The target is an HTH gntR-type domain-containing protein from Anaerolineae.

Target sequence: MISRTTLAESVASALRHAILDGAYLCGERLVELSIAQEMNVSQNTARDALRLLEQDGLVVKRARLGTYVRDYSPDEVIEIYALWAAVEDLALGWAAERITSDQIVDLNQLLHEFRDHARVDTRFQLHAVLAGAAGRTRTGELLNQLYNQVRLLENLRPPRSSTQKNEQLAVYTALVYAISARNADRAREVLYTHLIAEGETLAAFVEAGDTARA

Starting binder sequence: MIKDLIEKLDAFFEKILKFVQEISKNDDESPEDEEILDKLYDEFFDLFDEFNKLKKDDDDFDDED

This is the structural model for those sequences.
Amino acid sequence: MISRTTLAESVASALRHAILDGAYLCGERLVELSIAQEMNVSQNTARDALRLLEQDGLVVKRARLGTYVRDYSPDEVIEIYALWAAVEDLALGWAAERITSDQIVDLNQLLHEFRDHARVDTRFQLHAVLAGAAGRTRTGELLNQLYNQVRLLENLRPPRSSTQKNEQLAVYTALVYAISARNADRAREVLYTHLIAEGETLAAFVEAGDTARA
Amino acid sequence: MIKDLIEKLDAFFEKILKFVQEISKNDDESPEDEEILDKLYDEFFDLFDEFNKLKKDDDDFDDED
């Protein structure tokens, strides 16, 4: 009983990471047999893992059609990014006061990695260090839930141009510098503006894609 | 001192921000612009890495002069 549940939880965790890393796209159908083969588990275990992901809000089960990675409307994109911006803004005040020297070293290393590769994963590791530095359990829990939703949405975003990458690096450099200098006001301003714009840009892209398919 | 380094970092990062804004307005990706920006970031990160080392030493051990 417990070991069977633990295996399904392990598969669900692996699938969650795969979904958030973009191996499965928003709206994509998840086939139990394919998952079972990929994860080297039984179909029953794969089915149980998908049920756990449905409880997490990452997939939706459509009767007789199967299980799908959740999809979002342009309005939902705007709302999710606005909520993310608001909660990050709150957390940065505490992070600027509480961040340790070791956490600043971690941020600096991640910023160098982000400059070199501009990976989405590195971007969210930066946010995770800041959330940890804020040291507020309820805020951290809410941010983790938002990170799942936003990471899934970022898979919809087209590859950034060199100009867009330069703008993004400038934002995260300013953010890490401001936090390292304990300048909460500067950190808040830079990040809030950026996240709102990120949501608006993505929502516009999603809306244009919906129009083209119609 | 750390305060002098902060002033240098602020001034230099303003140069980066202005340059990023200028190349964004041109809407034209230039290898020359990219090379200039990369050099600016190299200089910023040299200063920023020094800032973080001095800040850690100052926080951990209050032994100046």
């Amino acid at each position: 009983m417990i070991s069977r549940t633990t295996l399904a939880e392990s598969v669900a965790s692996a699938l969650r990471h795969a979904i958030l890393d973009g191996a499965y796209l928003c709206g994509e159908r998840l086939v139990e047999l394919s998952i079972a083969q990929e994860m080297n588990v039984s179909q029953n275990t794969a089915r149980d893992a998908l049920r756990l992901l449905e409880q997490d809000g990452l997939v939706v089960k459509r009767a007789r059609l199967g299980t799908y990675v959740r999809d979002y409307s342009p309005d939902e994109v705007i709302e999710i990014y606005a909520l993310w911006a608001a909660v990050e803004d709150l957390a940065l005040g505490w992070a600027a006061e509480r961040i340790t020297s070791d956490q600043i070293v971690d941020l600096n290393q991640l910023l160098h990695e982000f400059r070199d590769h501009a990976r989405v994963d590195t971007r969210f590791q930066l946010h995770a260090v800041l959330a940890g530095a804020a040291g507020r359990t309820r805020t951290g829990e809410l941010l983790n839930q938002l990170y799942n939703q936003v990471r899934l949405l970022e898979n919809l975003r087209p590859p950034r141009s060199s100009t867009q990458k330069n703008e993004q690096l400038a934002v995260y450099t300013a953010l890490v510098y401001a936090i390292s200098a304990r300048n909460a006001d500067r950190a808040r301003e830079v990040l809030y503006t950026h996240l709102i714009a990120e949501g608006e840009t993505l929502a516009a892209f999603v809306e244009a894609g919906d129009t083209a398919r119609a | 001192m750390i305060k002098d380094l902060i002033e240098k970092l602020d001034a230099f990062f303003e140069k980066i921000l202005k340059f990023v804004q200028e190349i964004s307005k041109n809407d034209d990706e230039s290898p020359e612009d990219e090379e200039i920006l990369d050099k600016l970031y190299d200089e910023f990160f040299d200063l920023f890495d020094e800032f973080n080392k001095l800040k850690k030493d100052d926080d951990d051990f209050d032994d100046e002069d």

All the structures and binding outcomes described here are computed predictions, not measurements.

## Design 1: positions 45 and 51

The first design puts leucine in place of both Phe45 and Phe51 on the binder's second helix. Phe45 rests against the target's Leu111, His112 and Arg115, and Phe51 against its Ser180 and Ala181.

The double-leucine variant shows far poorer predicted binding, and it cannot be placed reliably on the target. Leucine is still hydrophobic, but it may lack the breadth of a ring at one or both sites. The starting sequence remains the working design.

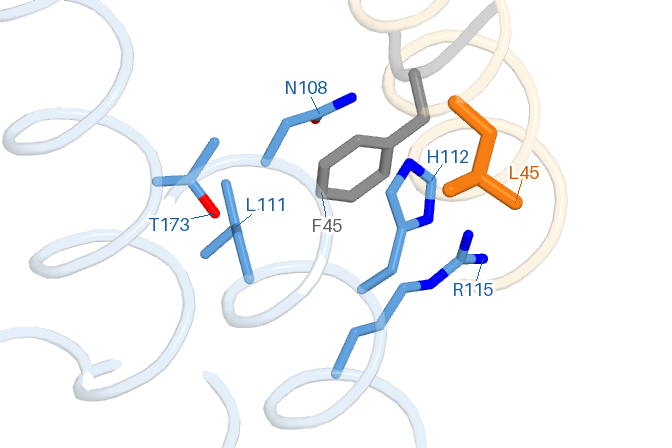
Leucine in place of Phe45, overlaid on the starting pose near Leu111, His112 and Arg115, with the old side chain gray, the new one orange and target residues blue. The close-ups each come from a single predicted structure, whose polar contacts are dashed; the text counts only contacts that most of the models share.

## Design 2: positions 48 and 55

Histidine goes in place of Phe48, which touches the target's Asn108, Val176, Tyr177 and Ser180. Isoleucine goes in place of Lys55, whose positive charge sits near the target's Arg182.

The pair destabilizes the modelled complex and is dropped. His48 hydrogen-bonds to Asn108 and keeps Tyr177 but loses Val176 and Ser180, while Ile55 only grazes Ser180. Here, relief from the charge repulsion may not make up for the lost packing.

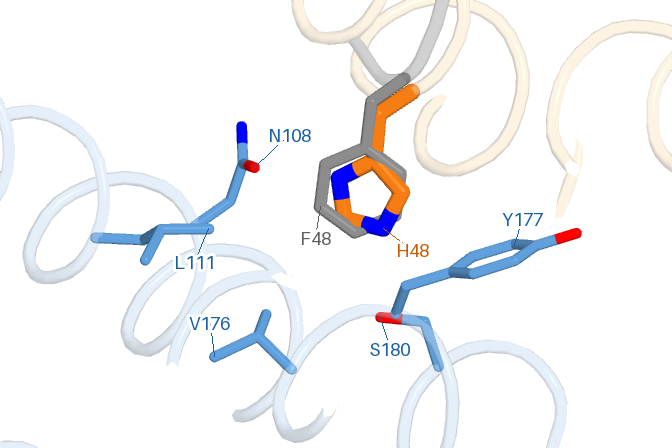
Histidine in place of Phe48, with the target's Asn108, Val176, Tyr177 and Ser180.

## Design 3: positions 18 and 27

This design has alanine in place of Lys18 on the first helix and glycine in place of Asp27 in the loop. Neither original residue has a lasting contact with the target.

Predicted binding comes out about equal to the working design's, so nothing is carried forward. The new residues also stay clear of the target, which probably explains the tolerance. The binder's Glu29 merely moves a hydrogen bond from the target's Ser162 to Asn166.

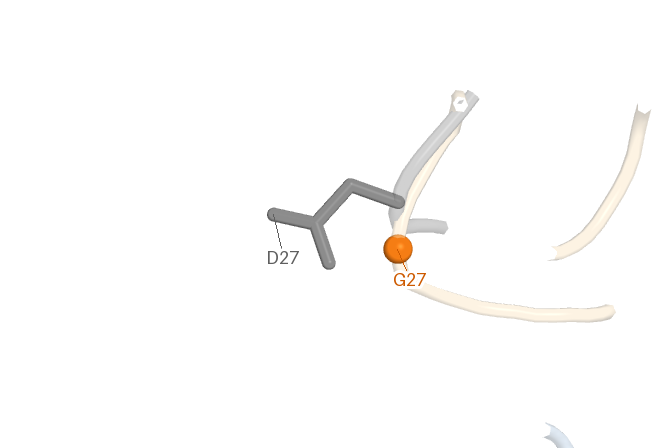
Glycine in place of Asp27, with no target residue near enough to draw.

## Design 4: positions 41 and 49

Methionine goes in place of Tyr41, and glutamine in place of Asp49. Tyr41 lies against the target's Arg115, Leu169 and Thr173 and hydrogen-bonds to the backbone of Ala170. Asp49 hydrogen-bonds to the target's Asn108.

The predicted effect is to reduce binding sharply, leaving no dependable binding position, and both substitutions are discarded. Methionine has neither tyrosine's ring nor its hydroxyl, and glutamine is longer than aspartate and uncharged. Either could be responsible.

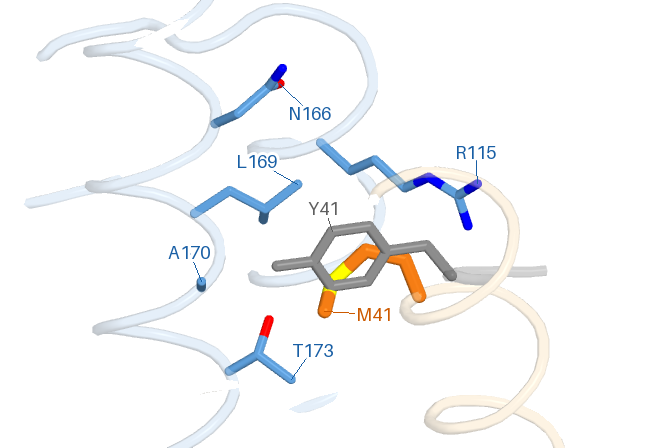
Methionine in place of Tyr41, with the target's Arg115, Leu169, Ala170 and Thr173.

## Design 5: positions 6 and 37

Next come valine in place of Ile6, which brushes the target's Tyr177, and histidine in place of Leu37, which leans on its Asn166.

Incorporating them is expected to cut affinity severely, so the working design stands. The binder's placement becomes uncertain, a large response that such modest contacts do not explain. One possibility is that these hydrophobic residues also help hold the binder's helices together.

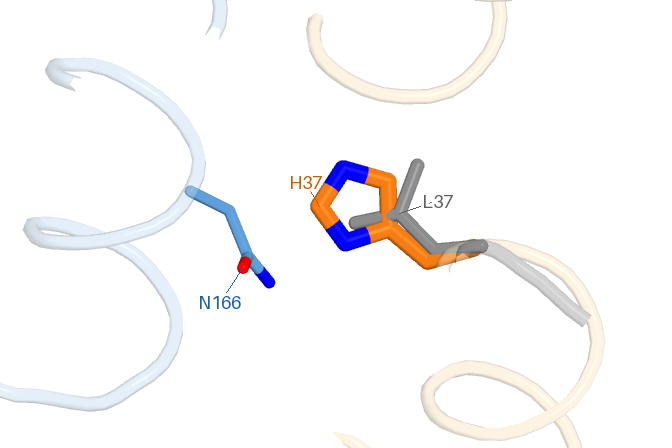
Histidine in place of Leu37, beside the target's Asn166.

## Design 6: positions 9 and 48

Alanine in place of Leu9 is paired with histidine in place of Phe48. Both original side chains press against the target's Tyr177, and Phe48 also reaches Asn108, Val176 and Ser180.

This variant shows much poorer computed binding and is set aside. No trustworthy arrangement of the two proteins emerges. Since His48 allows a defined complex in design 2, suspicion falls on the short alanine, or on weakening two neighbors of Tyr177 at once.

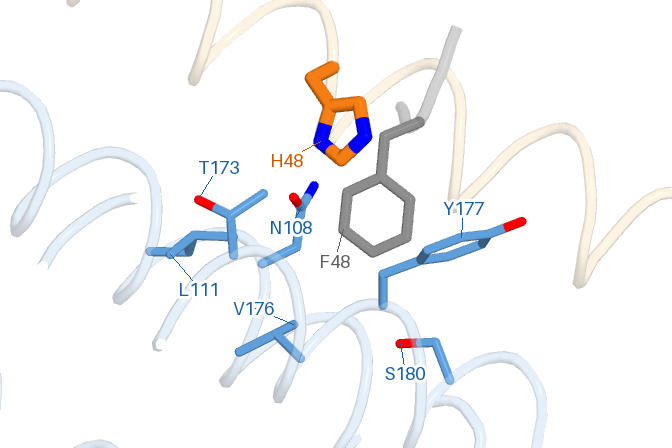
Histidine in place of Phe48, overlaid on the starting pose near the target's Asn108, Val176, Tyr177 and Ser180.

## Design 7: positions 37 and 59

Valine goes in place of Leu37, next to the target's Asn166, and asparagine in place of Asp59, which hydrogen-bonds to the target's Ser101.

The substitutions strongly destabilize the predicted complex and are not kept, although both new residues preserve those contacts. Elsewhere, the binder's Glu34 takes over from Glu29 at the target's Ser162, and Phe48 loses the target's Asn108. These shifts hardly account for so large a drop. Valine's low helix propensity or the loss of aspartate's charge could contribute.

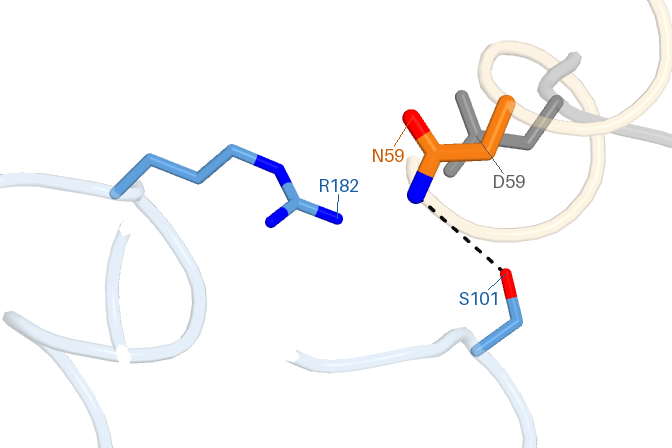
Asparagine in place of Asp59, with the target's Ser101 and Arg182.

## Design 8: positions 9 and 49

Here the binder has histidine in place of Leu9, which contacts the target's Tyr177, and serine in place of Asp49, the hydrogen-bond partner of its Asn108.

Predicted binding comes out far weaker than for the working design, which stays as it is. The variant finds no convincing position on the target. Histidine may be too polar for leucine's spot, or serine too short to reach Asn108.

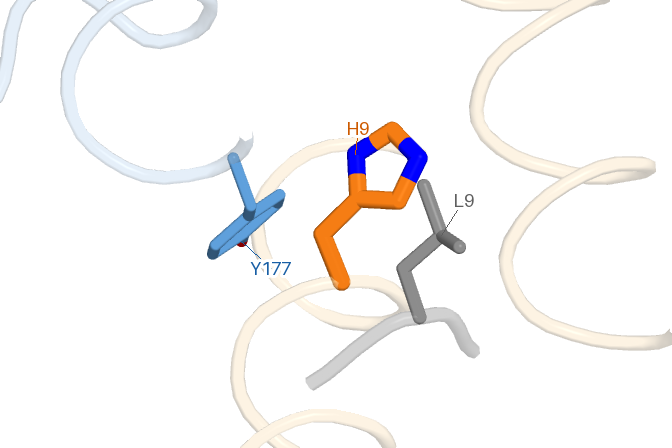
Histidine in place of Leu9, beside the target's Tyr177.

## Design 9: positions 52 and 55

This design puts valine in place of Asn52 and isoleucine in place of Lys55. Asn52 only skims the target's Ile104, Asn108 and Ser180, and Lys55 sits near the like-charged Arg182.

Their predicted effect is to improve binding, and this becomes the working design. Val52 nestles against the target's Ile104, Val105 and Asn108, and Ile55 against Ser101 and Ile104. The binder's Lys56 also shifts from Ser101 to Val105.

The pair probably covers the hydrophobic patch at Ile104 and Val105 while removing a repulsion. Ile55 makes little contact in design 2, so its value may depend on its neighbors.

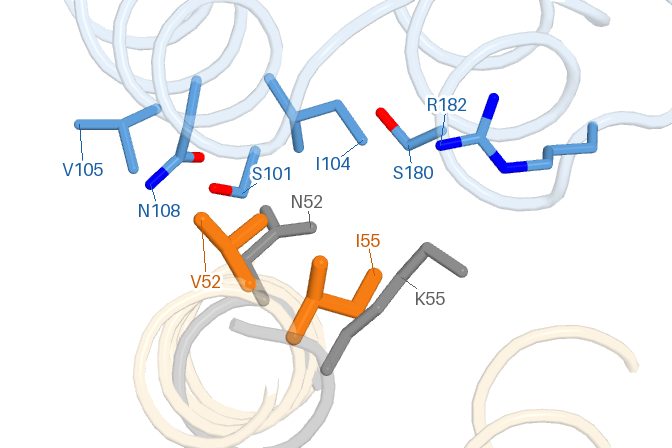
Valine in place of Asn52 and isoleucine in place of Lys55, with the target's Ser101, Ile104, Val105 and Asn108.

## Design 10: positions 48 and 55

Methionine goes in place of Phe48, which spans the target's Asn108, Val176, Tyr177 and Ser180. Tyrosine goes in place of Ile55, which rests on the target's Ser101 and Ile104.

Incorporating these is predicted to lower affinity, and neither is retained. Tyr55 keeps both contacts and adds a hydrogen bond to the target's Arg182, but Met48 holds only Val176 and Tyr177. The binder's Tyr41 and Lys56 also lose packing. Those losses may outweigh the new bond.

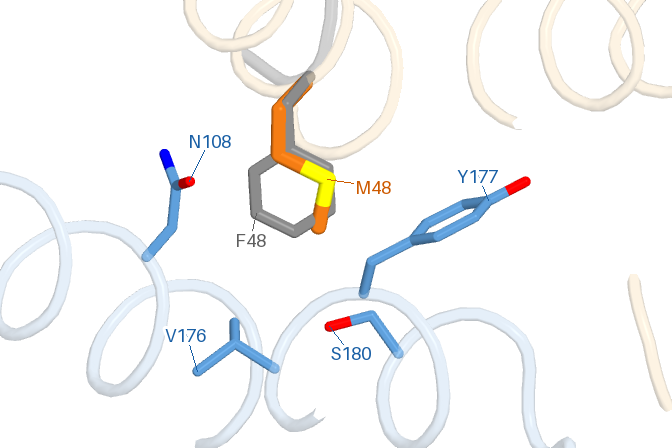
Methionine in place of Phe48, with the target's Asn108, Val176, Tyr177 and Ser180.

## Design 11: positions 9 and 37

The substitutions are phenylalanine in place of Leu9, by the target's Tyr177, and isoleucine in place of Leu37, by its Asn166.

The variant shows poorer predicted binding and is dropped. Both new residues keep their partners, but the binder's Ile6 and Asp10 lose their hydrogen bonds to Tyr177, while Phe13 gains contact with it. The larger ring at position 9 may disturb the fit around that tyrosine, although Ile37 could share the cost.

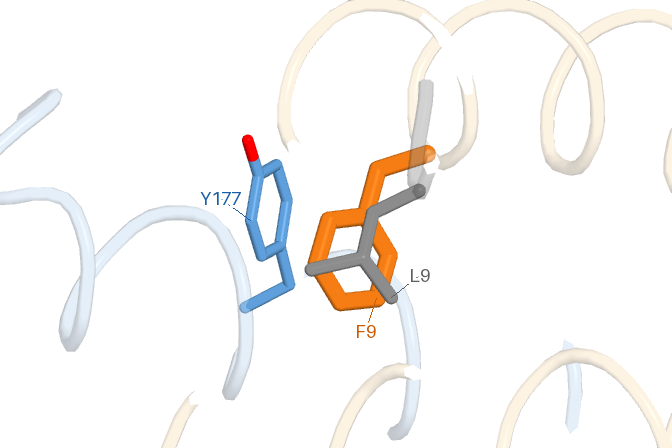
Phenylalanine in place of Leu9, beside the target's Tyr177.

## Design 12: positions 13 and 48

Methionine goes in place of Phe13, which covers the target's Ala170, Thr173 and Ala174. With it comes histidine in place of Phe48, the neighbor of the target's Asn108, Val176, Tyr177 and Ser180.

The combination stabilizes the modelled complex and becomes the working design, joining Val52 and Ile55. Met13 lies against Thr173 and Ala174, and the binder's Leu17 now reaches Ala170. His48 hydrogen-bonds to Asn108 while touching Tyr177, and the binder's Tyr41 gives up some packing.

Flexible methionine may let the first helix settle better over these small target residues. His48 also appears in two designs that fare worse, so either it depends on context or Met13 supplies the gain.

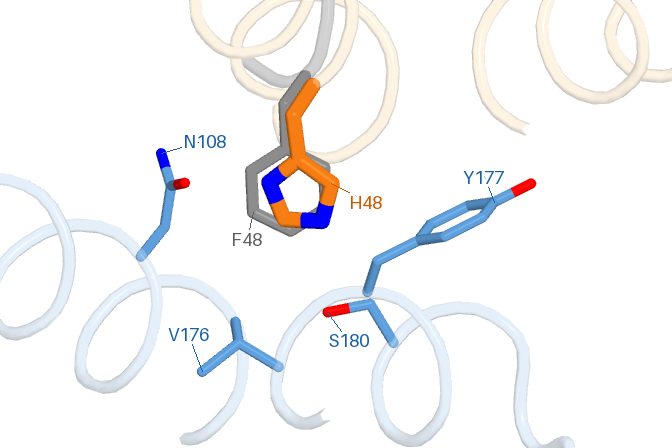
Histidine in place of Phe48, among the target's Asn108, Val176, Tyr177 and Ser180.

## Design 13: positions 51 and 52

This design has alanine in place of Phe51, now against the target's Tyr177, Ser180 and Ala181, and glutamate in place of Val52, against its Ile104, Val105 and Asn108.

Computed binding comes out weaker than for the working design, which is kept. Ala51 makes no steady contact. Glu52 still touches Val105 and Asn108 and hydrogen-bonds to the latter, but loses Ile104, and the binder's Glu29 sheds its hydrogen bonds. Reduced hydrophobic coverage is a likely cause.

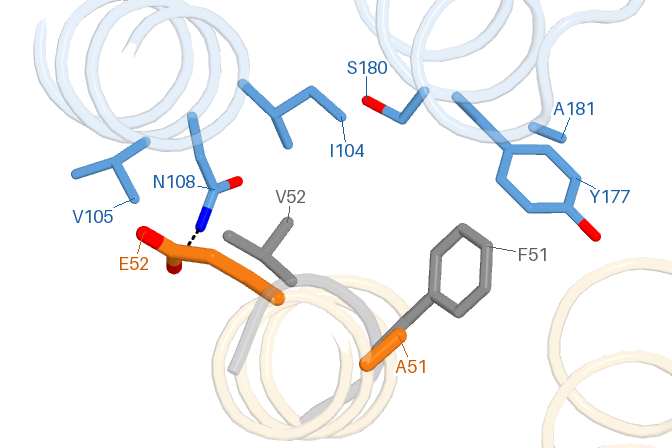
Alanine in place of Phe51 and glutamate in place of Val52, with the target's Ile104, Val105, Asn108, Tyr177, Ser180 and Ala181.

## Design 14: positions 38 and 56

Threonine goes in place of Asp38, which holds the target's Arg115 through a salt bridge and a backbone hydrogen bond. Leucine goes in place of Lys56, which forms a salt bridge with the target's Asp102 and touches Val105.

The predicted effect on binding is essentially nothing, and the pair is not adopted. Both salt bridges disappear, while Thr38 keeps the backbone bond and Leu56 keeps Val105. Charge pairs exposed to water often contribute little, and the binder's Asp42 still pairs with Arg115.

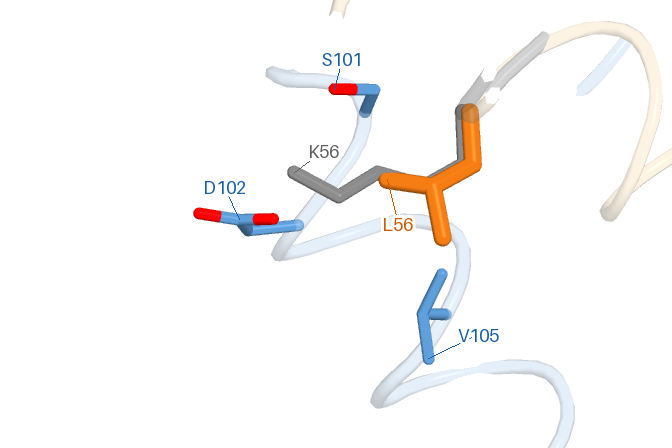
Leucine in place of Lys56, with the target's Ser101, Asp102 and Val105.

## Design 15: positions 28 and 29

The binder's loop receives serine in place of Asp28, which has no stable target contact, and alanine in place of Glu29, which hydrogen-bonds to the target's Thr163 and Asn166.

Incorporating them is not expected to alter affinity appreciably, so the working design stands. Both small residues merely brush the target, and Glu29's hydrogen bonds are gone. Those bonds probably offer little over the ones glutamate can make with water.

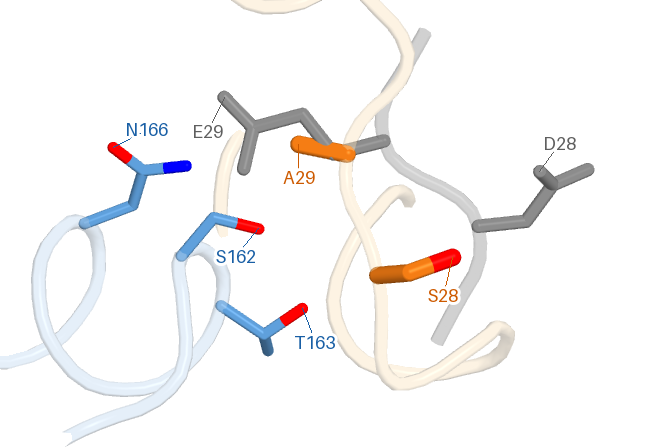
Serine in place of Asp28 and alanine in place of Glu29, with the target's Ser162, Thr163 and Asn166.

## Design 16: positions 29 and 38

Phenylalanine goes in place of Glu29, the partner of the target's Thr163 and Asn166, and glutamate in place of Asp38, which pairs with its Arg115.

The variant shows practically unchanged predicted binding and is not carried forward. Phe29 lies against the target's Ser162 and Asn166, and Glu38 keeps the salt bridge without the backbone bond. With glutamate, alanine and phenylalanine all accommodated, position 29 seems to demand no particular chemistry.

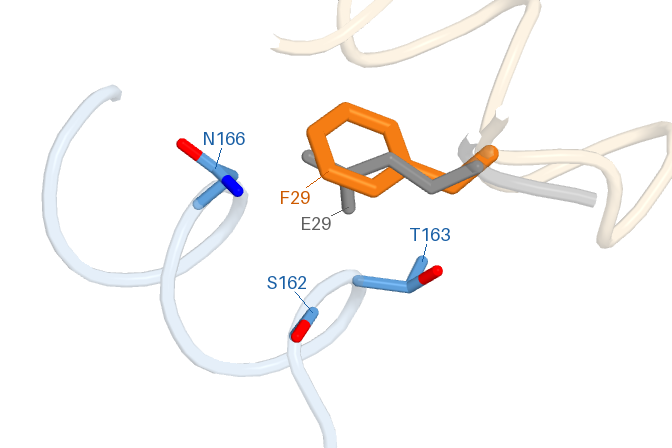
Phenylalanine in place of Glu29, with the target's Ser162, Thr163 and Asn166.

## Design 17: positions 24 and 51

Isoleucine goes in place of Ser24, which hydrogen-bonds to the target's Glu167. Tyrosine goes in place of Phe51, which touches the target's Tyr177, Ser180 and Ala181.

The modelled complex is left about as stable as before, and the working design stays. Ile24 trades the hydrogen bond for packing against the target's Thr163 and Glu167. Tyr51 keeps Ser180 and Ala181, though the binder's Ile55 loses Ser101 and Ile104. Gains and losses may cancel, with tyrosine preserving the useful ring.

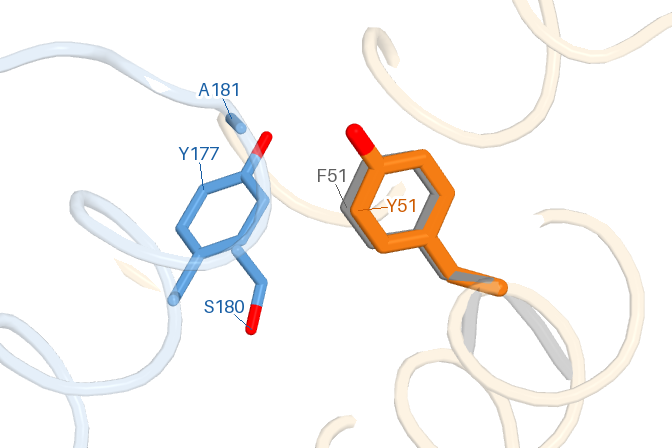
Tyrosine in place of Phe51, with the target's Tyr177, Ser180 and Ala181.

## Design 18: positions 13 and 41

Phenylalanine goes back in place of Met13, which touches the target's Thr173 and Ala174, and histidine goes in place of Tyr41. That tyrosine now rests on the target's Leu169 and Ala170 and hydrogen-bonds to the backbone of Asn166 and Ala170.

Predicted binding comes out weaker than for the working design, and both substitutions are dropped. Phe13 regains Ala170 as the binder's Leu17 loses it, and His41 keeps only Leu169. Histidine probably cannot reach as far as tyrosine's hydroxyl, but undoing Met13 may also matter.

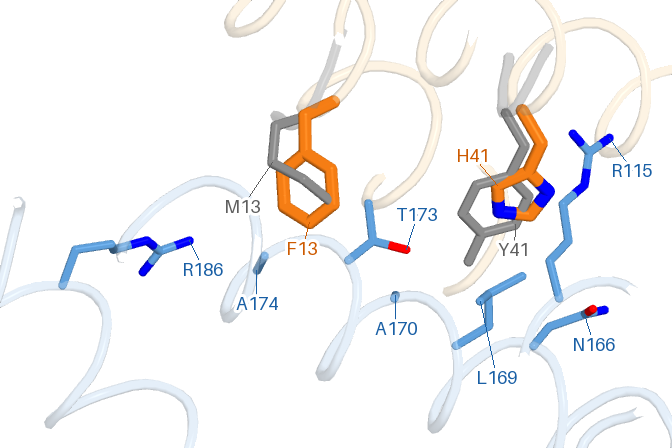
Phenylalanine in place of Met13 and histidine in place of Tyr41, with the target's Asn166, Leu169, Ala170, Thr173 and Ala174.

## What the predictions favor

The best overall is design 12, which differs from the start at Met13, His48, Val52 and Ile55. Its predicted binding is far better than the starting design's, and its interface is modelled with confidence.

Final binder sequence: MIKDLIEKLDAFMEKILKFVQEISKNDDESPEDEEILDKLYDEFFDLHDEFVKLIKDDDDFDDED

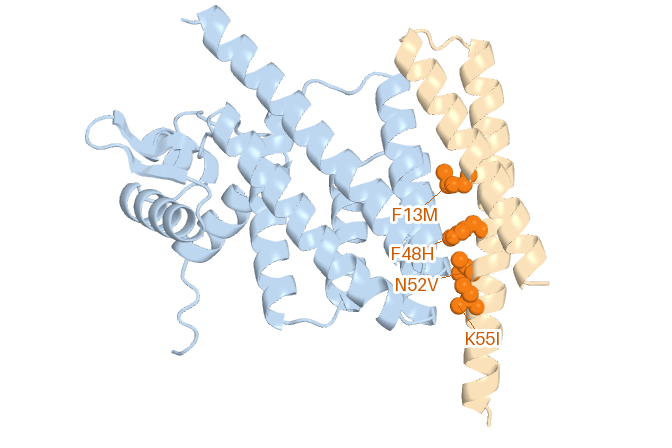
The final complex, with the target pale blue, the binder pale orange and the side chains that differ from the start as orange spheres.

Every design changes two residues, so preferences at single positions are inferences. The predictions favor a binder that surrounds the target's Tyr177 with Leu9, Phe44 and an aromatic ring at 51, while Asp10 hydrogen-bonds to it. Along the same target helix, they favor Met13 over Thr173 and Ala174, Tyr41 reaching the backbone, and Leu37 beside Asn166.

On the target's other contacted helix, they favor Phe45 against Leu111 and His112, Asp49 bonding to Asn108, and branched hydrophobic residues at 52 and 55 over Ile104 and Val105. Histidine at 48 can link Asn108 and Tyr177, but comes out ahead only alongside Met13, Val52 and Ile55.

The binder's loop, position 24 and the salt bridges at 38 and 56 appear forgiving. The changes to avoid are shrinking the rings at 41, 45 and 51 or replacing Leu9, Leu37 or Asp49, since every design that does so has weaker predicted binding, even when the substitution looks conservative.